Editing an antibody Fv against an ACT domain-containing protein

The target was an ACT domain-containing protein from Actinokineospora.

Target sequence: MTDPGPLRVLVTVDDDGMGRLPDLVADLRAVGLSVDAVLEHVGVVTGSIDPAGVAGVRAVLGVEGIELERSDWGF

Starting Fv, numbered sequentially along each chain: VH: EVKLLESGGGLVQPGGSQKLSCAASGFTFSKYPMSWVRQAPGKGLEWIGEIKTDGNTTNYTPSLKDKFIISRDNAKNTLYLQMSKVRSEDTALYYCARLVPNGLKYWGQGTTLTVSS VL: DIVMTQAAFSNPVTLGTSASISCRSSKSLELLFGIVVLYWYLQKPGQSPQLLIYQLTKRFSGVPDRFSSSGSGTDFTLRISRVEAEDVGVYYCAQALELPYTFGGGTKLEIK

Here is the predicted structure of the unmutated complex.
Amino acid sequence: MTDPGPLRVLVTVDDDGMGRLPDLVADLRAVGLSVDAVLEHVGVVTGSIDPAGVAGVRAVLGVEGIELERSDWGF
Amino acid sequence: EVKLLESGGGLVQPGGSQKLSCAASGFTFSKYPMSWVRQAPGKGLEWIGEIKTDGNTTNYTPSLKDKFIISRDNAKNTLYLQMSKVRSEDTALYYCARLVPNGLKYWGQGTTLTVSS
Amino acid sequence: DIVMTQAAFSNPVTLGTSASISCRSSKSLELLFGIVVLYWYLQKPGQSPQLLIYQLTKRFSGVPDRFSSSGSGTDFTLRISRVEAEDVGVYYCAQALELPYTFGGGTKLEIK
């Protein structure tokens, strides 16, 4: 079976993360997130990551959570 | 605790200039984008603009861009709003506000600019 | 610019009953993953605005659970169950999807 490829994800940031946002984005890249956009007013970082890296994202200081993009909502 | 205190309001003649200040304490000011929002008497809230942490990147409501200049002094923990060629419709209560995730949580008490006729 | 539209007044309510406040946007506020970039603010008499709701449905810390918000990408409703005297004020919806960030005109909650 072919590699399923990276997951598109949305990372939510808490207030402490906002105060270190450049470092937080760098930490996200270090755990394998390919960053597409940093949406400061929404408090989110969008991008893609290999499934194995998802746990690493949750461990980054200032990350509130991570959500995966789905092609078929409601499954 | 986060505190924001606006000052510099008062009475200004039409066509005049005014500079408002917002003193910040209780957080690392240099790490957060800041916004100005105004509220004309009896009216709703209008976002004026924002300035990023680098002190050089600004965004404005387009109709206000040529009249208002937002700046910041990170060493003094102070946000500024320079207004020029003020008109009667610029009479308002001016708030500074700090961004948190998903909104403007921290607001000052505002300072009133009154443009006399 | 995204226009946020609100009626200036709600129907007056009796203390302890429910109130609803409507807001409409001129463009969908839906972002990726079904996130809707809509905010609700309350401005009590003589006070600065305070953030109540973000991302359409999420209550900010310390906001009572009698405040709830729902809607689609363009039509939104803030509901206040068991209205208390402290809930009096003007409620603003706002969007931060696109520059310039914009507020609705505000809806005044009135008690009978």

All structures and binding effects here were computed, and experiments would be needed to confirm them.

The first variant changed VH arginine 98 to asparagine, asparagine 102 to leucine and tyrosine 106 to glycine. Arg98 had formed a salt bridge with target Asp15, which Tyr106 grazed, and Asn102 a backbone-to-backbone hydrogen bond with target His41. On this prediction, the edits made binding far weaker. No reliable pose emerged, perhaps partly because asparagine could not supply arginine's charge.

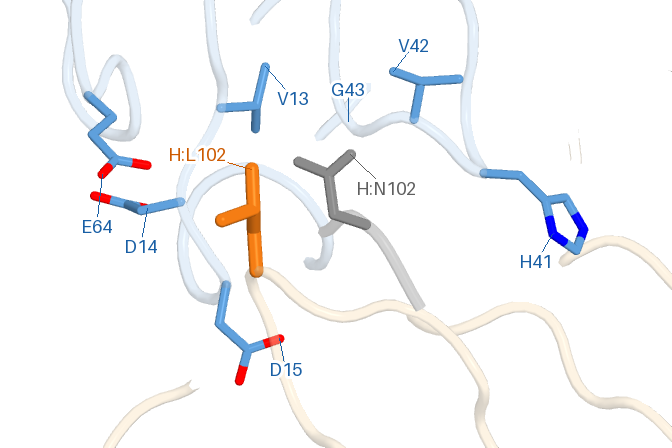
VH asparagine 102 to leucine, laid onto the earlier pose near target Asp15 and His41, with the old side chain gray, the new one orange and target residues blue. In every panel, a dashed line is a polar contact in that particular model; only those that persist from model to model count as bonds in the text.

Next, VH proline 33, which grazed target Glu40, went to phenylalanine, and VL valine 37, against target Val42, to leucine. The pair was expected to strengthen the complex and was kept. Phe33 lay against target Glu40 and His41, Leu37 retained Val42, and VL Ile35 gained target Glu67. The ring probably buried more surface, though neither edit was tested alone.

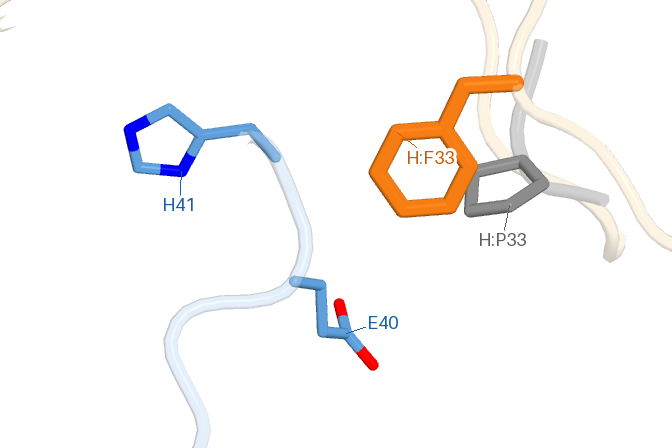
VH proline 33 to phenylalanine, with target Glu40 and His41.

Another variant took VH proline 101 to phenylalanine, VL leucine 37 to phenylalanine and VL tyrosine 101 to leucine. The proline had touched target Val13, Asp14 and Met18, the leucine Val42 and the tyrosine His41. Relative to the best design so far, predicted affinity fell sharply. The complex had no dependable structure, leaving the cause open.

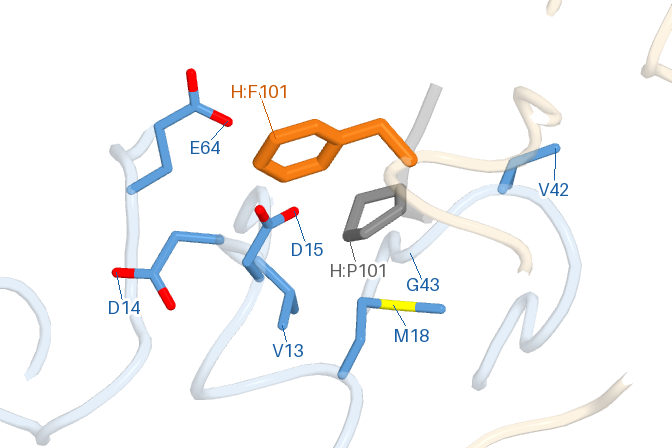
VH proline 101 to phenylalanine, with target Val13, Asp14, Asp15 and Met18.

VH tyrosine 32 to tryptophan was tried alone. The tyrosine had hydrogen-bonded to the backbone of target Asp15 and rested on Met18 and Gly19, a helical stretch. This variant was predicted to be a much weaker binder, and its placement was uncertain. Tryptophan's larger ring, lacking the hydroxyl, probably suited this spot poorly.

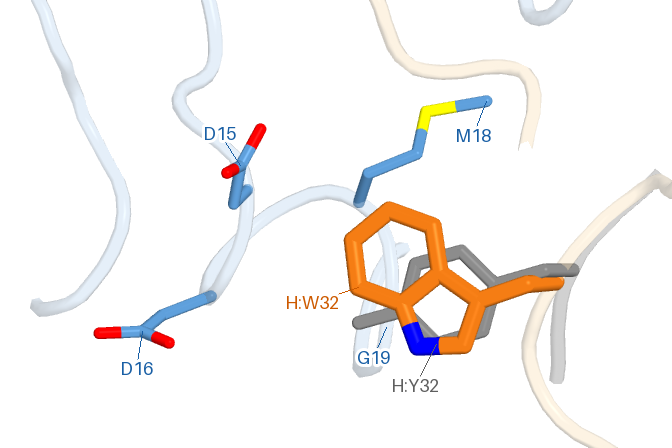
VH tyrosine 32 to tryptophan, with target Asp15, Met18 and Gly19.

VL isoleucine 35, against target Leu10 and Glu67, went to valine, alongside leucine 37 to phenylalanine and tyrosine 101 to leucine, over target Val42 and His41 respectively. On this prediction, binding was about the same, so the edits were not kept. Val35 held its contacts and Phe37 added target Val44, while Leu101 lost His41 and VL Leu31 lost target Leu39. Tolerance of these edits at 37 and 101 suggested that replacing VH Pro101 had caused the earlier collapse.

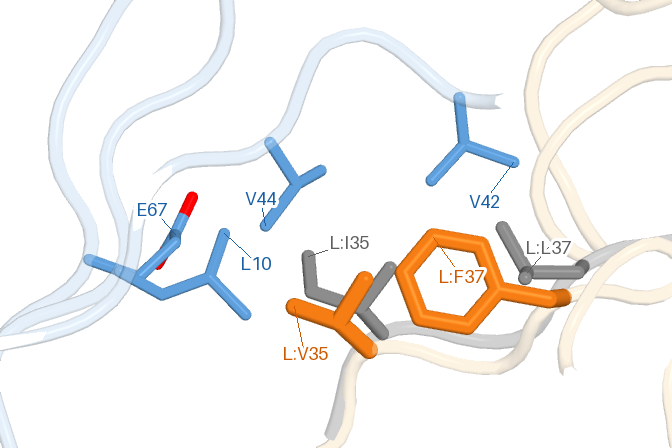
VL isoleucine 35 to valine and leucine 37 to phenylalanine, with target Leu10, Val42, Val44 and Glu67.

VH leucine 99 to glutamine came with VL phenylalanine 33 to lysine and VL tyrosine 54 to leucine. Leu99 had touched target His41, Phe33 had covered Arg8, Val9, Leu10, Glu67 and Glu69, and framework Tyr54 had hydrogen-bonded to Glu64. The set was expected to weaken the complex greatly. No credible pose remained, plausibly because two nonpolar contact residues turned polar and a hydrogen-bonding group disappeared.

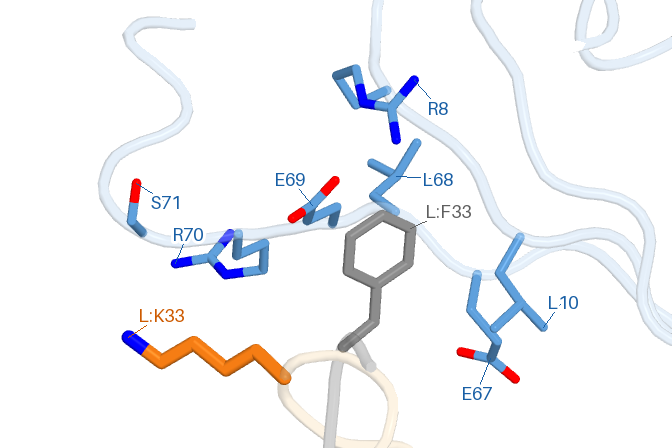
VL phenylalanine 33 to lysine, with target Arg8, Leu10, Glu67 and Glu69.

VH tyrosine 32 to tryptophan, beside target Asp15, returned with VL isoleucine 35 to leucine and VL tyrosine 101 to histidine. Ile35 had touched target Leu10 and Glu67, and Tyr101 His41. Predicted affinity was lowered. His101 stayed on His41, but Leu35 lost Glu67, and Trp32 packed without the backbone hydrogen bond. VH Arg98 also lost its salt bridge, so poorer anchoring at Asp15 was a likely cost.

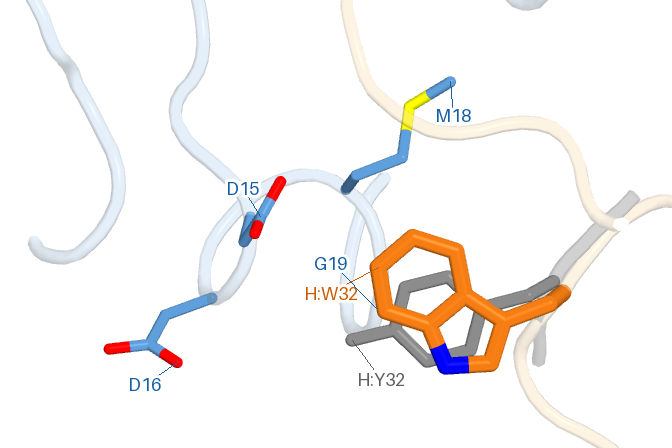
VH tyrosine 32 to tryptophan, with target Asp15, Asp16, Met18 and Gly19.

The next variant combined VH phenylalanine 33 to tyrosine, VL leucine 31 to phenylalanine and VL tyrosine 54 to glutamate. The old residues had met target Glu40 and His41, Leu39, and Glu64, respectively. It was modelled as a far weaker binder, with no trustworthy pose. Repulsion between the new glutamate and Glu64 was one possible cause.

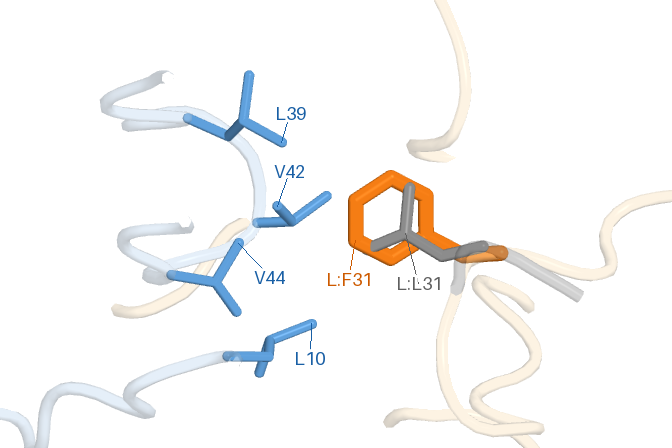
VL leucine 31 to phenylalanine, with target Leu10, Leu39, Val42 and Val44.

VH valine 100, which lay against target Asp15, went to alanine. On this prediction, binding became stronger, and the edit was carried forward. Ala100 only brushed the target, but VH Glu50 gained target His41, VH Leu99 gained Met18 and VL Phe33 gained Leu68. The smaller side chain may have let its neighbors settle closer.

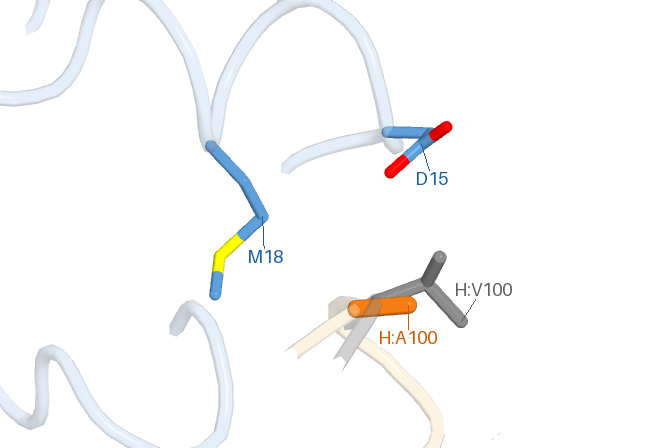
VH valine 100 to alanine, with target Asp15 and Met18.

VH tyrosine 32, hydrogen-bonded to target Asp15, went to phenylalanine, and VL leucine 31, against target Leu39, did too. The pair was expected to weaken the complex. Both rings kept the old packing, but the hydrogen bond was gone and VL Phe33 lost target Glu67. This hinted that the tyrosine hydroxyl mattered, although the edits were not separated.

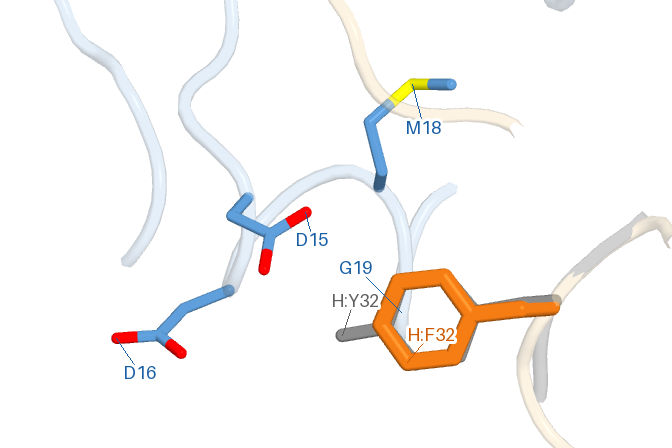
VH tyrosine 32 to phenylalanine, with target Asp15, Met18 and Gly19.

VH tyrosine 32 and glutamate 50 were then both changed to leucine. They had hydrogen-bonded to target Asp15 and His41, respectively. Against the best design so far, computed affinity dropped. Leu32 touched Asp15 but left Met18 and Gly19, and Leu50 only skimmed His41. New contacts elsewhere apparently did not repay the lost polar ones.

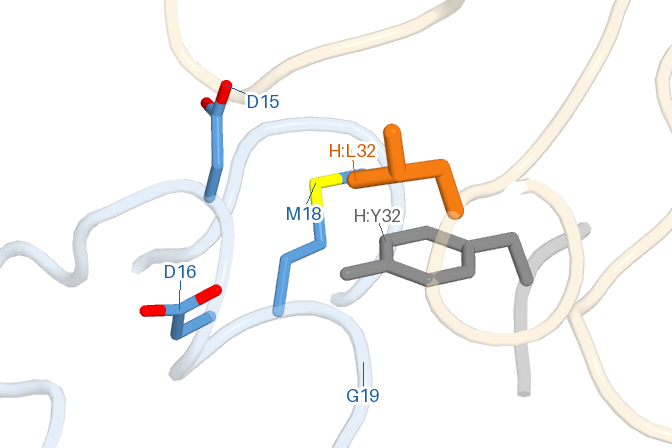
VH tyrosine 32 to leucine, with target Asp15, Met18 and Gly19.

VH asparagine 102 to glutamate came with VL valine 36 to isoleucine and VL tyrosine 101 to phenylalanine. By then only the tyrosine had steady contact, packing on target His41 and hydrogen-bonding to its backbone. The variant was a stronger predicted binder and became the best design so far. Phe101 kept only the packing, and Glu102 and Ile36 made no lasting contact. Any benefit seemed indirect: VH Lys105 gained a salt bridge with target Asp15, and VL Leu32 reached target Thr46.

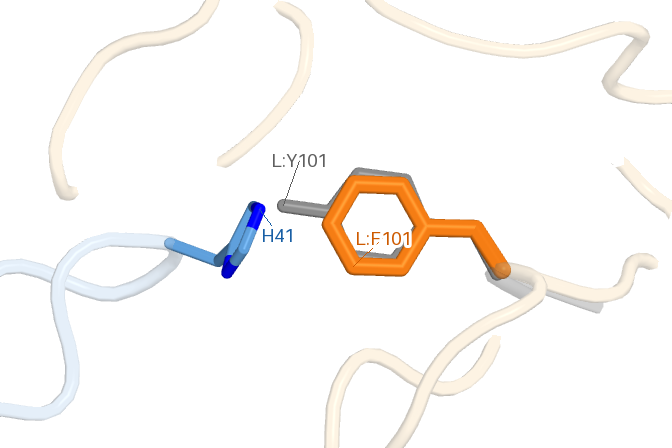
VL tyrosine 101 to phenylalanine, with target His41.

VL phenylalanine 33, spanning target Arg8, Val9, Leu10, Glu67 and Glu69, went to leucine. On this prediction, binding was little different, and phenylalanine stayed. Leu33 retained only Leu10 and Glu69, suggesting that a smaller nonpolar group covered the essential part of the patch.

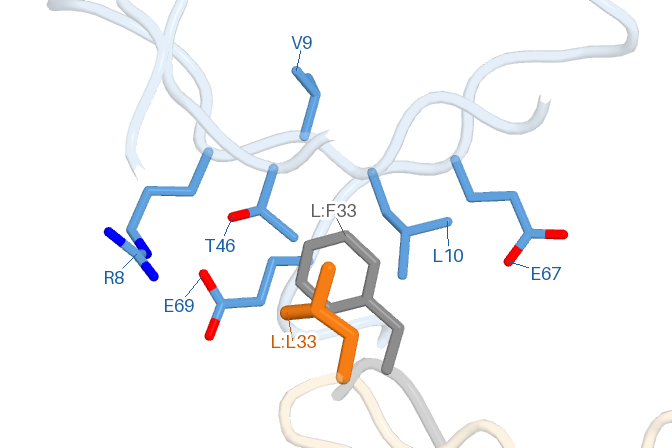
VL phenylalanine 33 to leucine, with target Arg8, Val9, Leu10, Glu67 and Glu69.

VH proline 101 to valine was paired with VH glycine 103 to tyrosine. The proline had nestled against target Val13, Asp14, Asp15 and Met18, while the glycine had no steady partner. These edits were expected to weaken the complex. Val101 lost both aspartates, Tyr103 gained nothing, and the VH Lys105 salt bridge disappeared. Replacing proline and glycine may have reshaped the CDR-H3 loop.

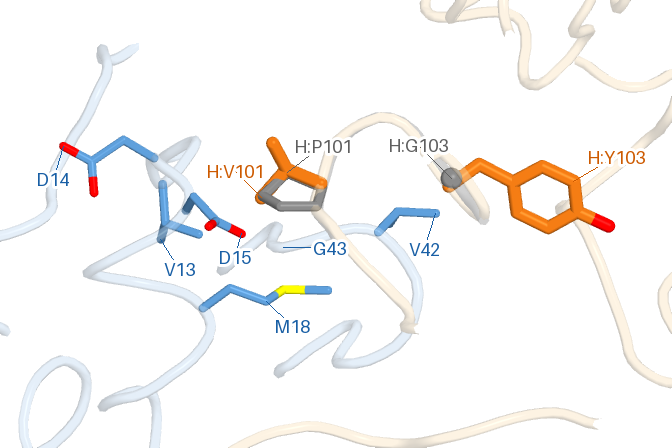
VH proline 101 to valine and glycine 103 to tyrosine, with target Val13, Asp14, Asp15 and Met18.

Next came VH phenylalanine 33 to histidine, VH alanine 100 to tryptophan and VL leucine 99 to threonine. Phe33 had lain on target Glu40 and His41, Ala100 had brushed Asp15, Met18 and His41, and Leu99 had touched His41. Predicted affinity was greatly lowered. His33 hydrogen-bonded to Glu40 and Trp100 met Asp15, but none of the new residues held His41. VH Leu99 lost target Met18 and VH Pro101 lost Val13, as if tryptophan had wedged the loop away.

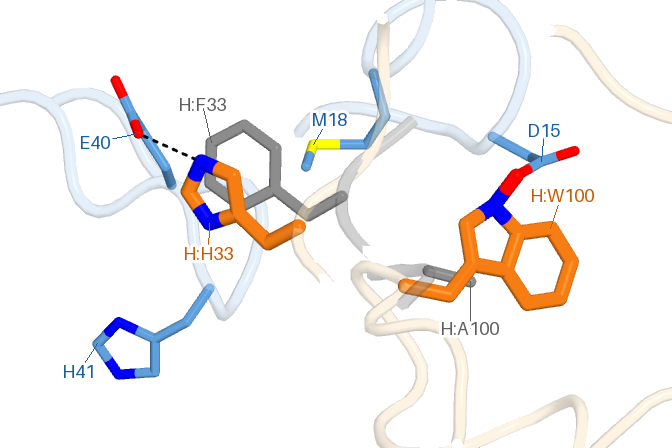
VH alanine 100 to tryptophan and phenylalanine 33 to histidine, with target Asp15, Met18, Glu40 and His41.

VL leucine 37 to valine and phenylalanine 101 to tyrosine restored the starting residues over target Val42 and His41. The variant was predicted to bind about equally well and was not kept. Val37 only grazed Val42, while Tyr101 stayed on His41. The earlier gains therefore probably owed more to the accompanying edits than to these two positions.

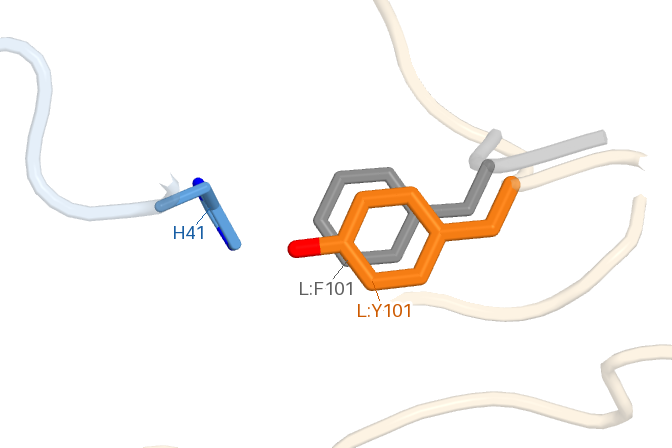
VL phenylalanine 101 to tyrosine, with target His41.

VH tyrosine 32 to arginine, VH glutamate 50 to tyrosine and VL leucine 37 to tryptophan replaced residues that met target Asp15, His41 and Val42, respectively. On this prediction, binding was roughly unchanged, and the edits were set aside. Arg32 formed salt bridges with target Asp15 and Asp16, Tyr50 packed on His41, and Trp37 added Val44. These gains may have offset the lost hydrogen bonds and the His41 contacts surrendered by VH Phe33 and Leu99.

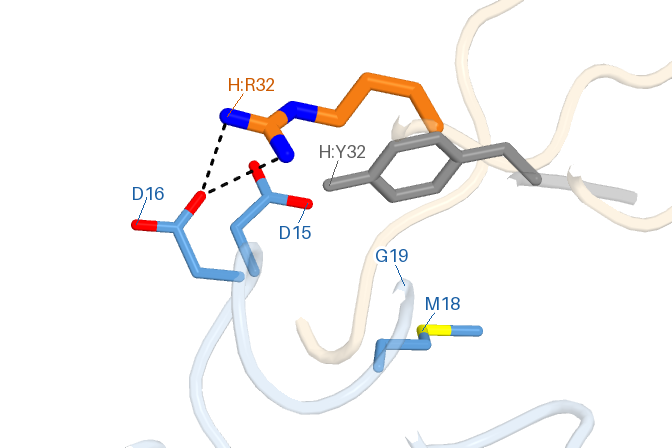
VH tyrosine 32 to arginine, with target Asp15, Asp16, Met18 and Gly19.

VL phenylalanine 60 went to leucine, alanine 96 to glutamine and leucine 97 to tyrosine. Of these, only Ala96 had touched the target, lightly, at Val42. The set was expected to strengthen the complex and was kept. Gln96 merely brushed target His41, the others made no steady contact, and the VH Lys105 salt bridge was lost. The contacts did not explain the gain.

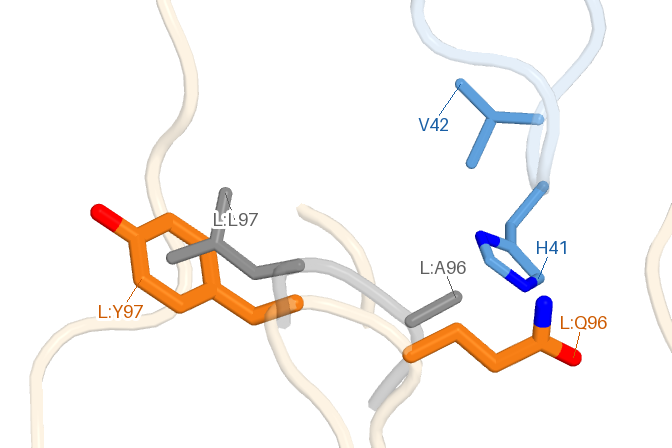
VL alanine 96 to glutamine and leucine 97 to tyrosine, with target His41 and Val42.

That variant was the best overall, with a confidently modelled interface and far stronger predicted binding than the start. It carried new residues at VH Phe33, Ala100 and Glu102, and VL Ile36, Leu37, Leu60, Gln96, Tyr97 and Phe101.

Final design: VH: EVKLLESGGGLVQPGGSQKLSCAASGFTFSKYFMSWVRQAPGKGLEWIGEIKTDGNTTNYTPSLKDKFIISRDNAKNTLYLQMSKVRSEDTALYYCARLAPEGLKYWGQGTTLTVSS VL: DIVMTQAAFSNPVTLGTSASISCRSSKSLELLFGIILLYWYLQKPGQSPQLLIYQLTKRLSGVPDRFSSSGSGTDFTLRISRVEAEDVGVYYCAQQYELPFTFGGGTKLEIK

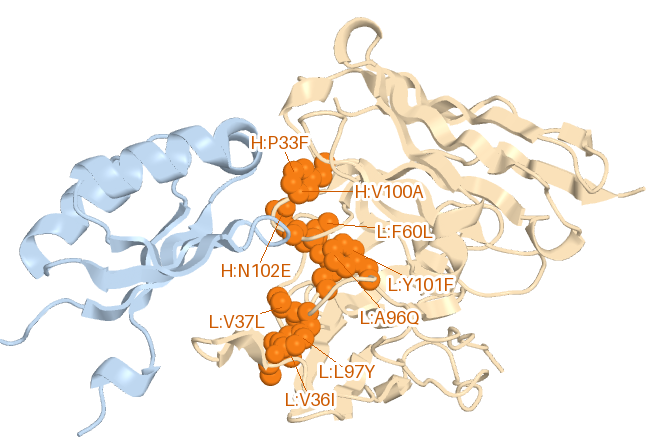
The whole final complex, with the target pale blue, the binder pale orange and side chains that differ from the start as orange spheres.

Around target Asp15 and Met18, the predictions favored a positive charge at VH Arg98, proline at VH 101, a small residue at VH 100 and the hydrogen-bonding VH Tyr32. Arginine at 32 was tolerated alongside other edits, whereas variants with tryptophan, phenylalanine or leucine there fared worse. Around target Glu40 and His41, they favored nonpolar packing from VH Phe33 and Leu99, with a salt bridge from VH Lys52, a hydrogen bond from VH Glu50 and phenylalanine or tyrosine at VL 101. Target Leu10, Leu39 and Val42 suited nonpolar residues at VL 31, 33, 35 and 37, with latitude in size at 33 and especially 37. The predictions argued against bulk at VH 100 or 101, stripping polar partners from Asp15, and replacing VL Leu31 or Tyr54, though most of these warnings came from combined edits.